# A nanobody against a bacterial HxlR-type helix-turn-helix protein

An arginine projects from a strand of the target, a bacterial HTH hxlR-type domain-containing protein, beside a second arginine on a helix. Nearby, a tyrosine and a proline-rich loop offer a more hydrophobic surface.

Target sequence: MARTAAVTECPMDWVLRILMGPWTTYILWVLLRSGPSRFGEIKRQVPGISAKVLTERLRMLESTGIVDRRYEATIPPRVTYSLTRRGEELRLVLNQLNELARQWRAADGKAVPAKEDEVRIAPPPAGGSAPAPMHAAEPAE

Starting nanobody: QVQLQESGGGLVQPGGSLRLSCAASGTDISDDVLGWYRQAPGKERELVASIFGSGKTEYAESVEGRFTISRDNVKNTLYLQMNSLKPEDTAMYYCRDFDTESWGQGTQVTVSS

In silico complex, binder last:
Amino acid sequence: MARTAAVTECPMDWVLRILMGPWTTYILWVLLRSGPSRFGEIKRQVPGISAKVLTERLRMLESTGIVDRRYEATIPPRVTYSLTRRGEELRLVLNQLNELARQWRAADGKAVPAKEDEVRIAPPPAGGSAPAPMHAAEPAE
Amino acid sequence: QVQLQESGGGLVQPGGSLRLSCAASGTDISDDVLGWYRQAPGKERELVASIFGSGKTEYAESVEGRFTISRDNVKNTLYLQMNSLKPEDTAMYYCRDFDTESWGQGTQVTVSS
């Protein structure tokens, strides 16, 4: 394995290219906290993300072996996203980042929620029947 | 934006055939779990057919043997071939992408007796 001496070729470079996209690290944090999740459950926990961006990020994370997309042949079918073993290895890094973020908020005099309050699972949408108000067009988000 | 757009609905006599299309834009659906739902007036939306990334298909008992779900990955399009149509098949038909939890706008199928 050959390396050049440029700064952009350090081992961090390829990981940072994965992690630095908009919302990517936040999506990973949600999956670490909530465990296996459906698309809508992730989307509700990442404020401001559009369906298109979430799809693109999940597909990229799948292609890099960090997220797994699991299908269940239930009625209706269920698709869930979860961290692979490689994805779970980010737990230490993201937990330390969260600890730092908590320290900075406290130093700034801002409220810091209890750690158990950081894990919230959004209520599931109405499942398996008519979707709650059938979006004649998906809202842009 | 991710969009699913159905077409191919219409008015048909009992025993006739229609093919519904669901064209996707803004995402590649070739490995997704996809399905067709329908909703008759005054009834809940029901799943009528699904197709998995593997190519496996499943059908509701009420349409088995008459409807065929398929996809064309080159055209990024999901299809529903409906044969031997009955008045009971009259409904608004919707495509569904289970991976992204997206819905289409629907296309009306009317089977007149």

All structures and outcomes here are computed, and none has been measured. Numbering is sequential along each chain, with no antibody scheme.

Initially, the nanobody's D32 pairs with target R59 and R69, and its D99 also pairs with R69. Binder V33, L47, F52 and F98 cover the target's Y71 to V79 stretch, while T100 and E101 rest on target F39. Each candidate is made from, and compared with, the best design so far, called the reference. Edited residues are always the nanobody's.

## F52L, E58Q and T100P

In CDR2, F52 lies against target A73 and P77, and E58 grazes A73; in CDR3, T100 rests on target F39. Predicted affinity falls sharply. The nanobody shifts, putting L52 against target Y71, Q58 against A73 and P100 against F39. Proline may strain CDR3, though its effect is not isolated.

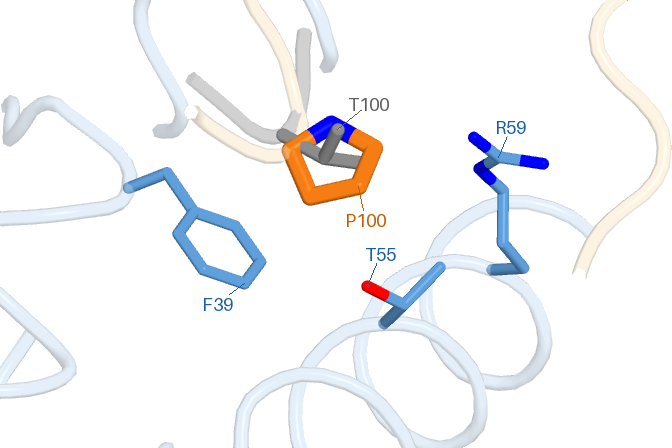
T100P near target F39, T55 and R59, with the old side chain gray, the new one orange and target residues blue. In every panel, a dashed line is a polar contact in that particular model; only those that persist from model to model count as bonds in the text.

## T100D and E101I

Both original residues touch target F39, and E101 hydrogen-bonds to the backbone of target G40. The modelled interface deteriorates badly, leaving no reliable pose. Isoleucine cannot make that bond, and aspartate probably suits an aromatic neighbour poorly.

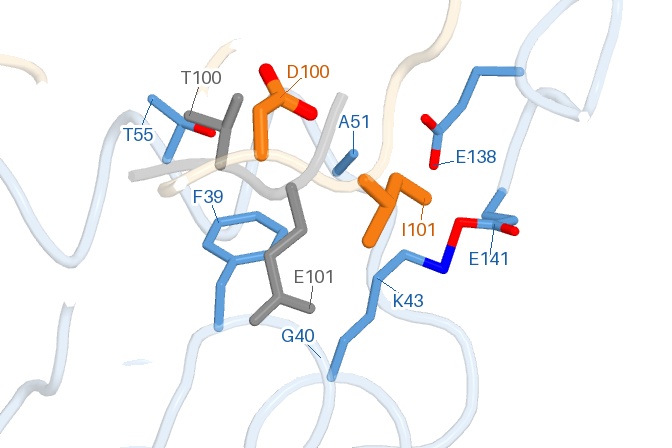
E101I and T100D, overlaid on the earlier pose, near target F39, G40 and T55.

## D28E, V33W and T100I

D28 skims target R59, V33 nestles among Y71, P77 and V79, and T100 meets F39. Predicted affinity falls steeply, and the nanobody cannot be placed with confidence. Tryptophan may be too large for the valine's niche.

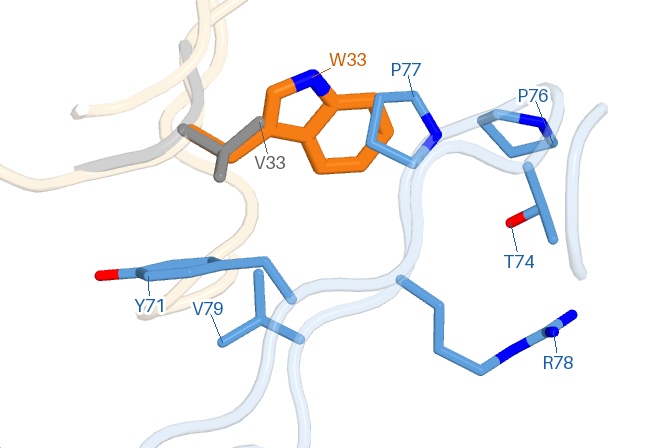
V33W, overlaid on the earlier pose, among target Y71, P77 and V79.

## T27S, F52Y and E101K

T27 brushes target T55 and R59, F52 covers A73 and P77, and E101 engages F39 and G40. The modelled interface deteriorates severely, with no dependable pose. One suspect is lysine, which cannot accept a backbone hydrogen bond as glutamate does.

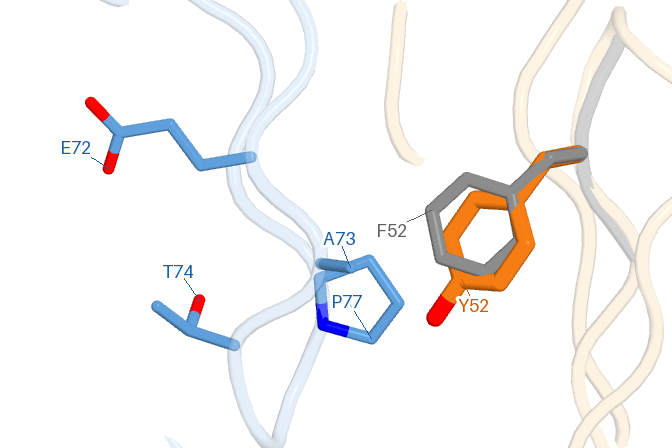
F52Y, overlaid on the earlier pose, beside target A73 and P77.

## G53P and E58K

In CDR2, G53 has no stable partner and E58 only grazes target A73. Predicted affinity rises, and this candidate becomes the reference. In a shifted pose, P53 lies against target Y71 and K58 hydrogen-bonds to the A73 backbone. Proline may stiffen the loop while lysine supplies a donor for a carbonyl; either could account for the gain.

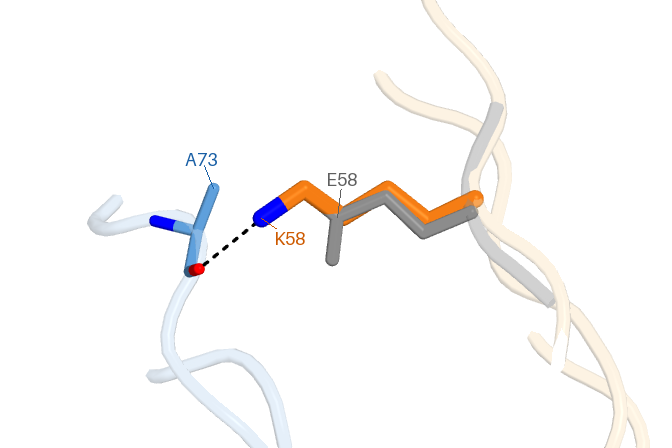
E58K beside target A73.

## D31N and F52L

D31 lightly touches target R69, while F52 now spans Y71, A73 and P77. Predicted affinity is essentially unchanged, so the reference stays. N31 remains marginal and L52 keeps only Y71, but the pose moves and binder S50 reaches target P77, perhaps compensating for the lost ring.

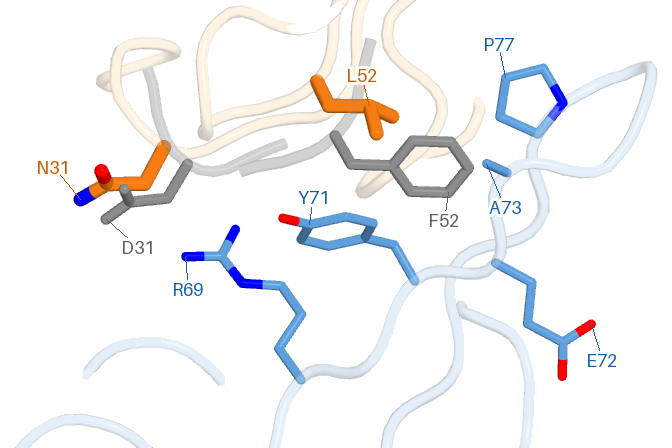
F52L and D31N with target R69, Y71, A73 and P77.

## P53L and E101D

P53 rests on target Y71, and E101 now forms a salt bridge with target R38 besides its F39 and G40 contacts. Predicted affinity falls far below the reference, and no clear pose emerges. Aspartate may be too short to reach these partners, or CDR2 may miss proline's rigidity.

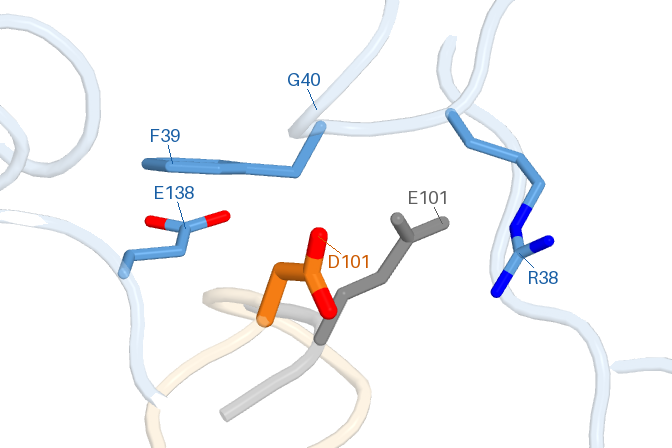
E101D near target R38, F39 and G40.

## T27S, D32Q and F52I

T27 skims target T55 and R59, D32 bridges R59 and R69, and F52 covers Y71, A73 and P77. The modelled interface deteriorates greatly, and placement becomes uncertain. Losing the charge between two arginines is a plausible cause.

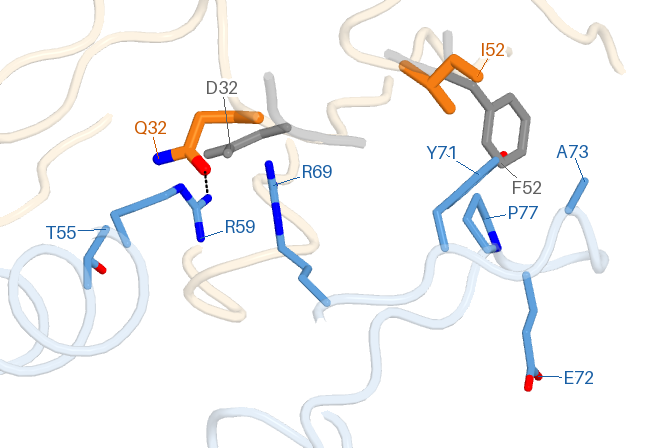
F52I and D32Q with target R59, R69, Y71 and P77.

## D99I and E101Q

D99 pairs with target R69, touches V79 and makes a backbone hydrogen bond with Y81; E101 holds target R38, F39 and G40. Predicted affinity falls heavily, without a trustworthy pose. Neutralizing both acids probably costs CDR3 its salt bridges.

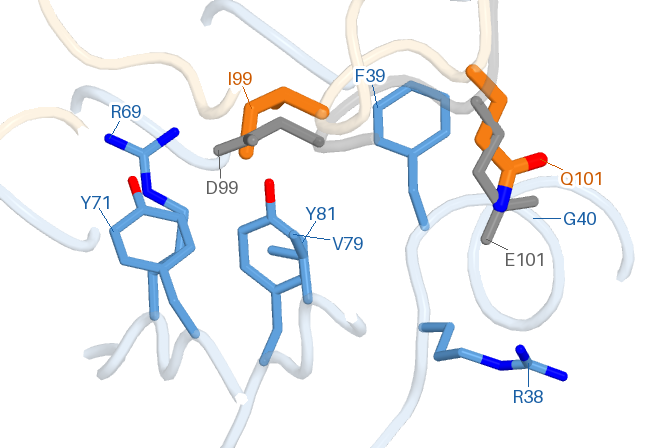
D99I and E101Q with target R38, F39, R69 and Y81.

## D31T and S54R

D31 and S54 make only glancing contact with target R69 and Y71, respectively. The modelled interface improves, and both edits are carried forward. T31 now hydrogen-bonds to R69 and R54 to Y71, so either or both may secure the edge of the site.

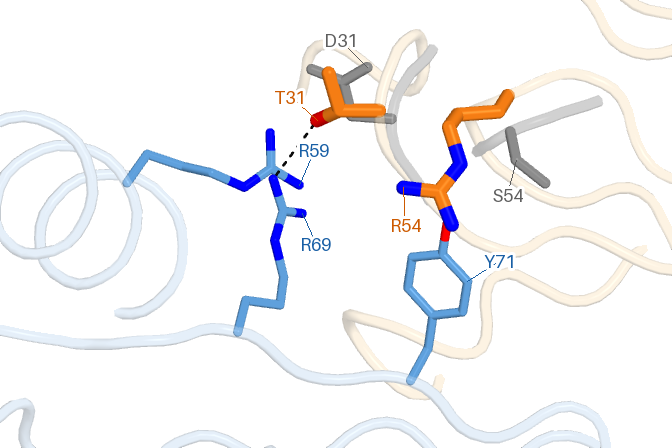
D31T and S54R with target R59, R69 and Y71.

## G26S, R54D and R96Y

G26 brushes target K52, R54 hydrogen-bonds to target Y71, and R96 has no lasting contact. Predicted affinity rises, making this the reference. The contacts do not explain it: D54 merely grazes Y71, and S26 and Y96 have no steady partner. A less positive nanobody may better suit this arginine-rich site.

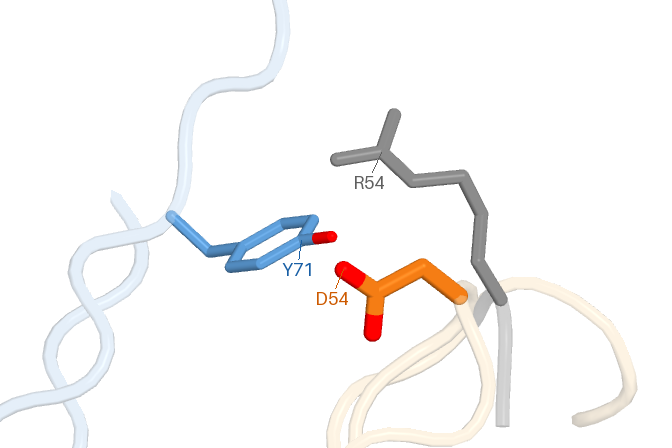
R54D beside target Y71.

## T27H, F52L and D99Y

T27 sits near target T55 and R59, F52 covers Y71, A73 and P77, and D99 engages R69, V79 and Y81. The modelled interface deteriorates sharply. H27 stays peripheral and L52 keeps the same partners, but the pose shifts and binder T100 leaves target F39. Y99 lies against R69, V79 and Y81, apparently a poor exchange for the salt bridge.

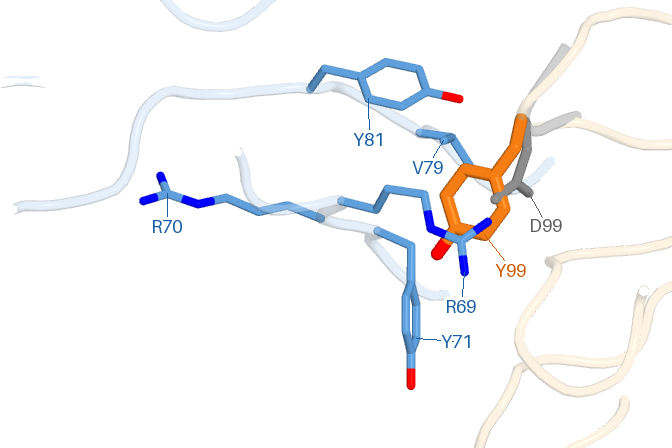
D99Y among target R69, V79 and Y81.

## K56R and E101S

K56 has no regular partner, whereas E101 engages target R38, F39 and G40. Predicted affinity falls. In the altered pose, R56 skims target Y71 and A73, binder Y96 meets target P139, and S101 scarcely reaches F39 and G40. Losing glutamate's salt bridge and hydrogen bond is the likely cost.

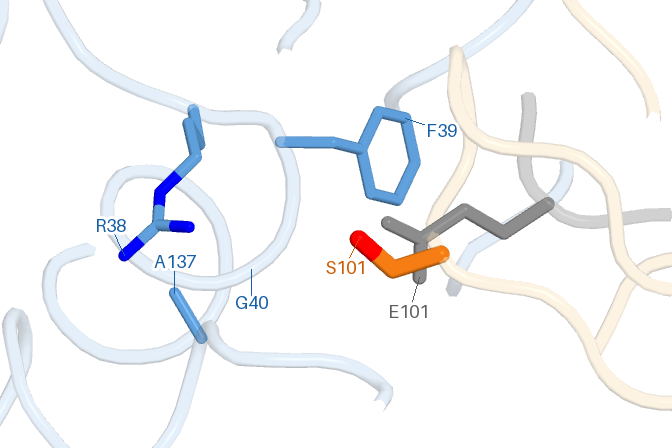
E101S near target R38, F39 and G40.

## D32Y and F52W

D32 pairs with target R59 and R69, and F52 lies across Y71, A73 and P77. A large fall in predicted affinity follows. W52 retains those partners and binder Q1 gains target K52, but Y32 only leans on R69, which points to the missing salt bridges.

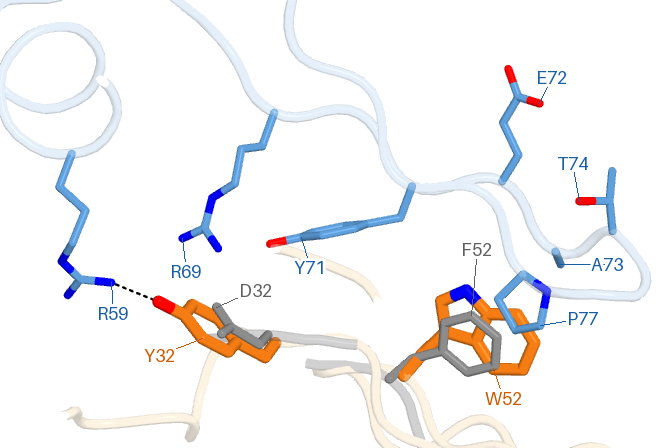
F52W and D32Y with target R59, R69, Y71 and P77.

## T31Y, D32W and D54M

T31 hydrogen-bonds to target R69, D32 bridges R59 and R69, and D54 grazes Y71. The modelled interface deteriorates severely. Y31 makes a backbone hydrogen bond with R69, W32 rests on R59, and M54 has no steady contact. Binder D28 loses its backbone bond with target R59, and D99 leaves V79. Again, aromatic bulk seems unable to replace charge.

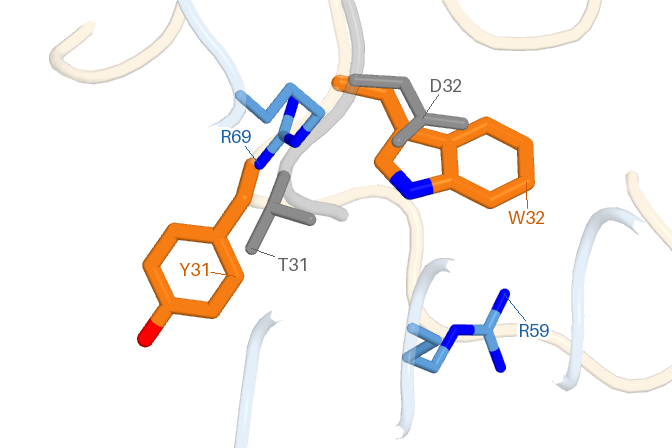
D32W and T31Y by target R59 and R69, with the old binder overlaid on the new pose.

## F98V, D99L and T100L

F98 touches target P77, D99 holds R69, V79 and Y81, and T100 meets F39 and T55. Predicted affinity falls steeply, with no convincing pose. Every candidate lacking D99 has fared badly, suggesting its charge matters, although it never changes alone.

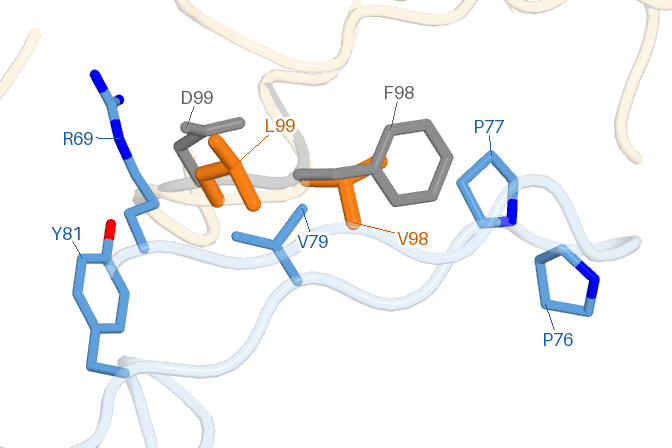
D99L and F98V, overlaid on the earlier pose, near target R69, P77 and V79.

## T31D and P53G

These edits restore starting residues where T31 hydrogen-bonds to target R69 and P53 rests on Y71. The modelled interface deteriorates. D31 makes a backbone hydrogen bond with R69 instead, and G53 hardly reaches Y71. Threonine, proline or both therefore appear to contribute.

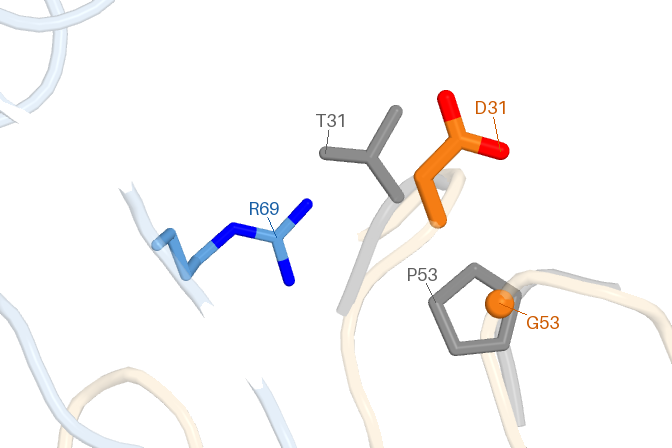
T31D and P53G with target R69, the old binder overlaid on the new pose.

## D28N and V33P

D28 has a backbone hydrogen bond with target R59, and V33 sits among Y71, P77 and V79. Predicted affinity falls. N28 keeps its bond, but P33 loses P77. As the pose shifts, binder T31 and D99 rearrange their hydrogen bonds and T100 leaves target T55. Proline may distort CDR1, though the lost charge could also matter.

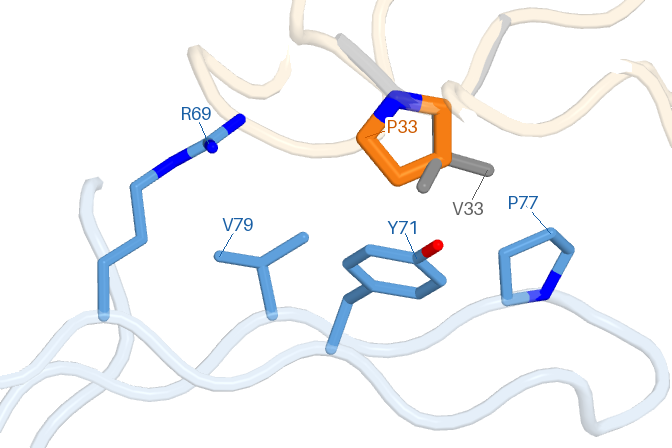
V33P among target Y71, P77 and V79, with the old binder overlaid on the new pose.

## What this target wants from a binder

The best design carries G26S, D31T, G53P, S54D, E58K and R96Y. Its predicted affinity is far above the starting design's, and its interface is confidently modelled.

Final sequence: QVQLQESGGGLVQPGGSLRLSCAASSTDISTDVLGWYRQAPGKERELVASIFPDGKTKYAESVEGRFTISRDNVKNTLYLQMNSLKPEDTAMYYCYDFDTESWGQGTQVTVSS

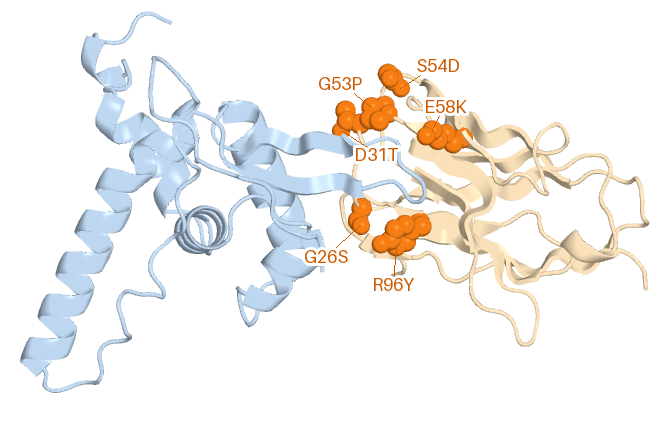
The final complex, target pale blue and binder pale orange, with side chains that differ from the start as orange spheres.

The predictions favor acids facing the target's arginines: binder D32 between R59 and R69, D99 against R69, and a full-length glutamate at 101 reaching R38 and the G40 backbone. They favor hydrophobic cover for target Y71, P76, P77 and V79 from binder V33, L47, F52, P53 and F98, with T100 against target F39. At the rim, they favor hydrogen-bonding side chains, T31 toward target R69 and K58 toward the A73 backbone.

Because edits come in groups, these assignments are inferences. Leucine at binder position 52 can be tolerated, but the predictions argue against removing the central acids, shortening or reversing E101, and putting tryptophan or proline at 33.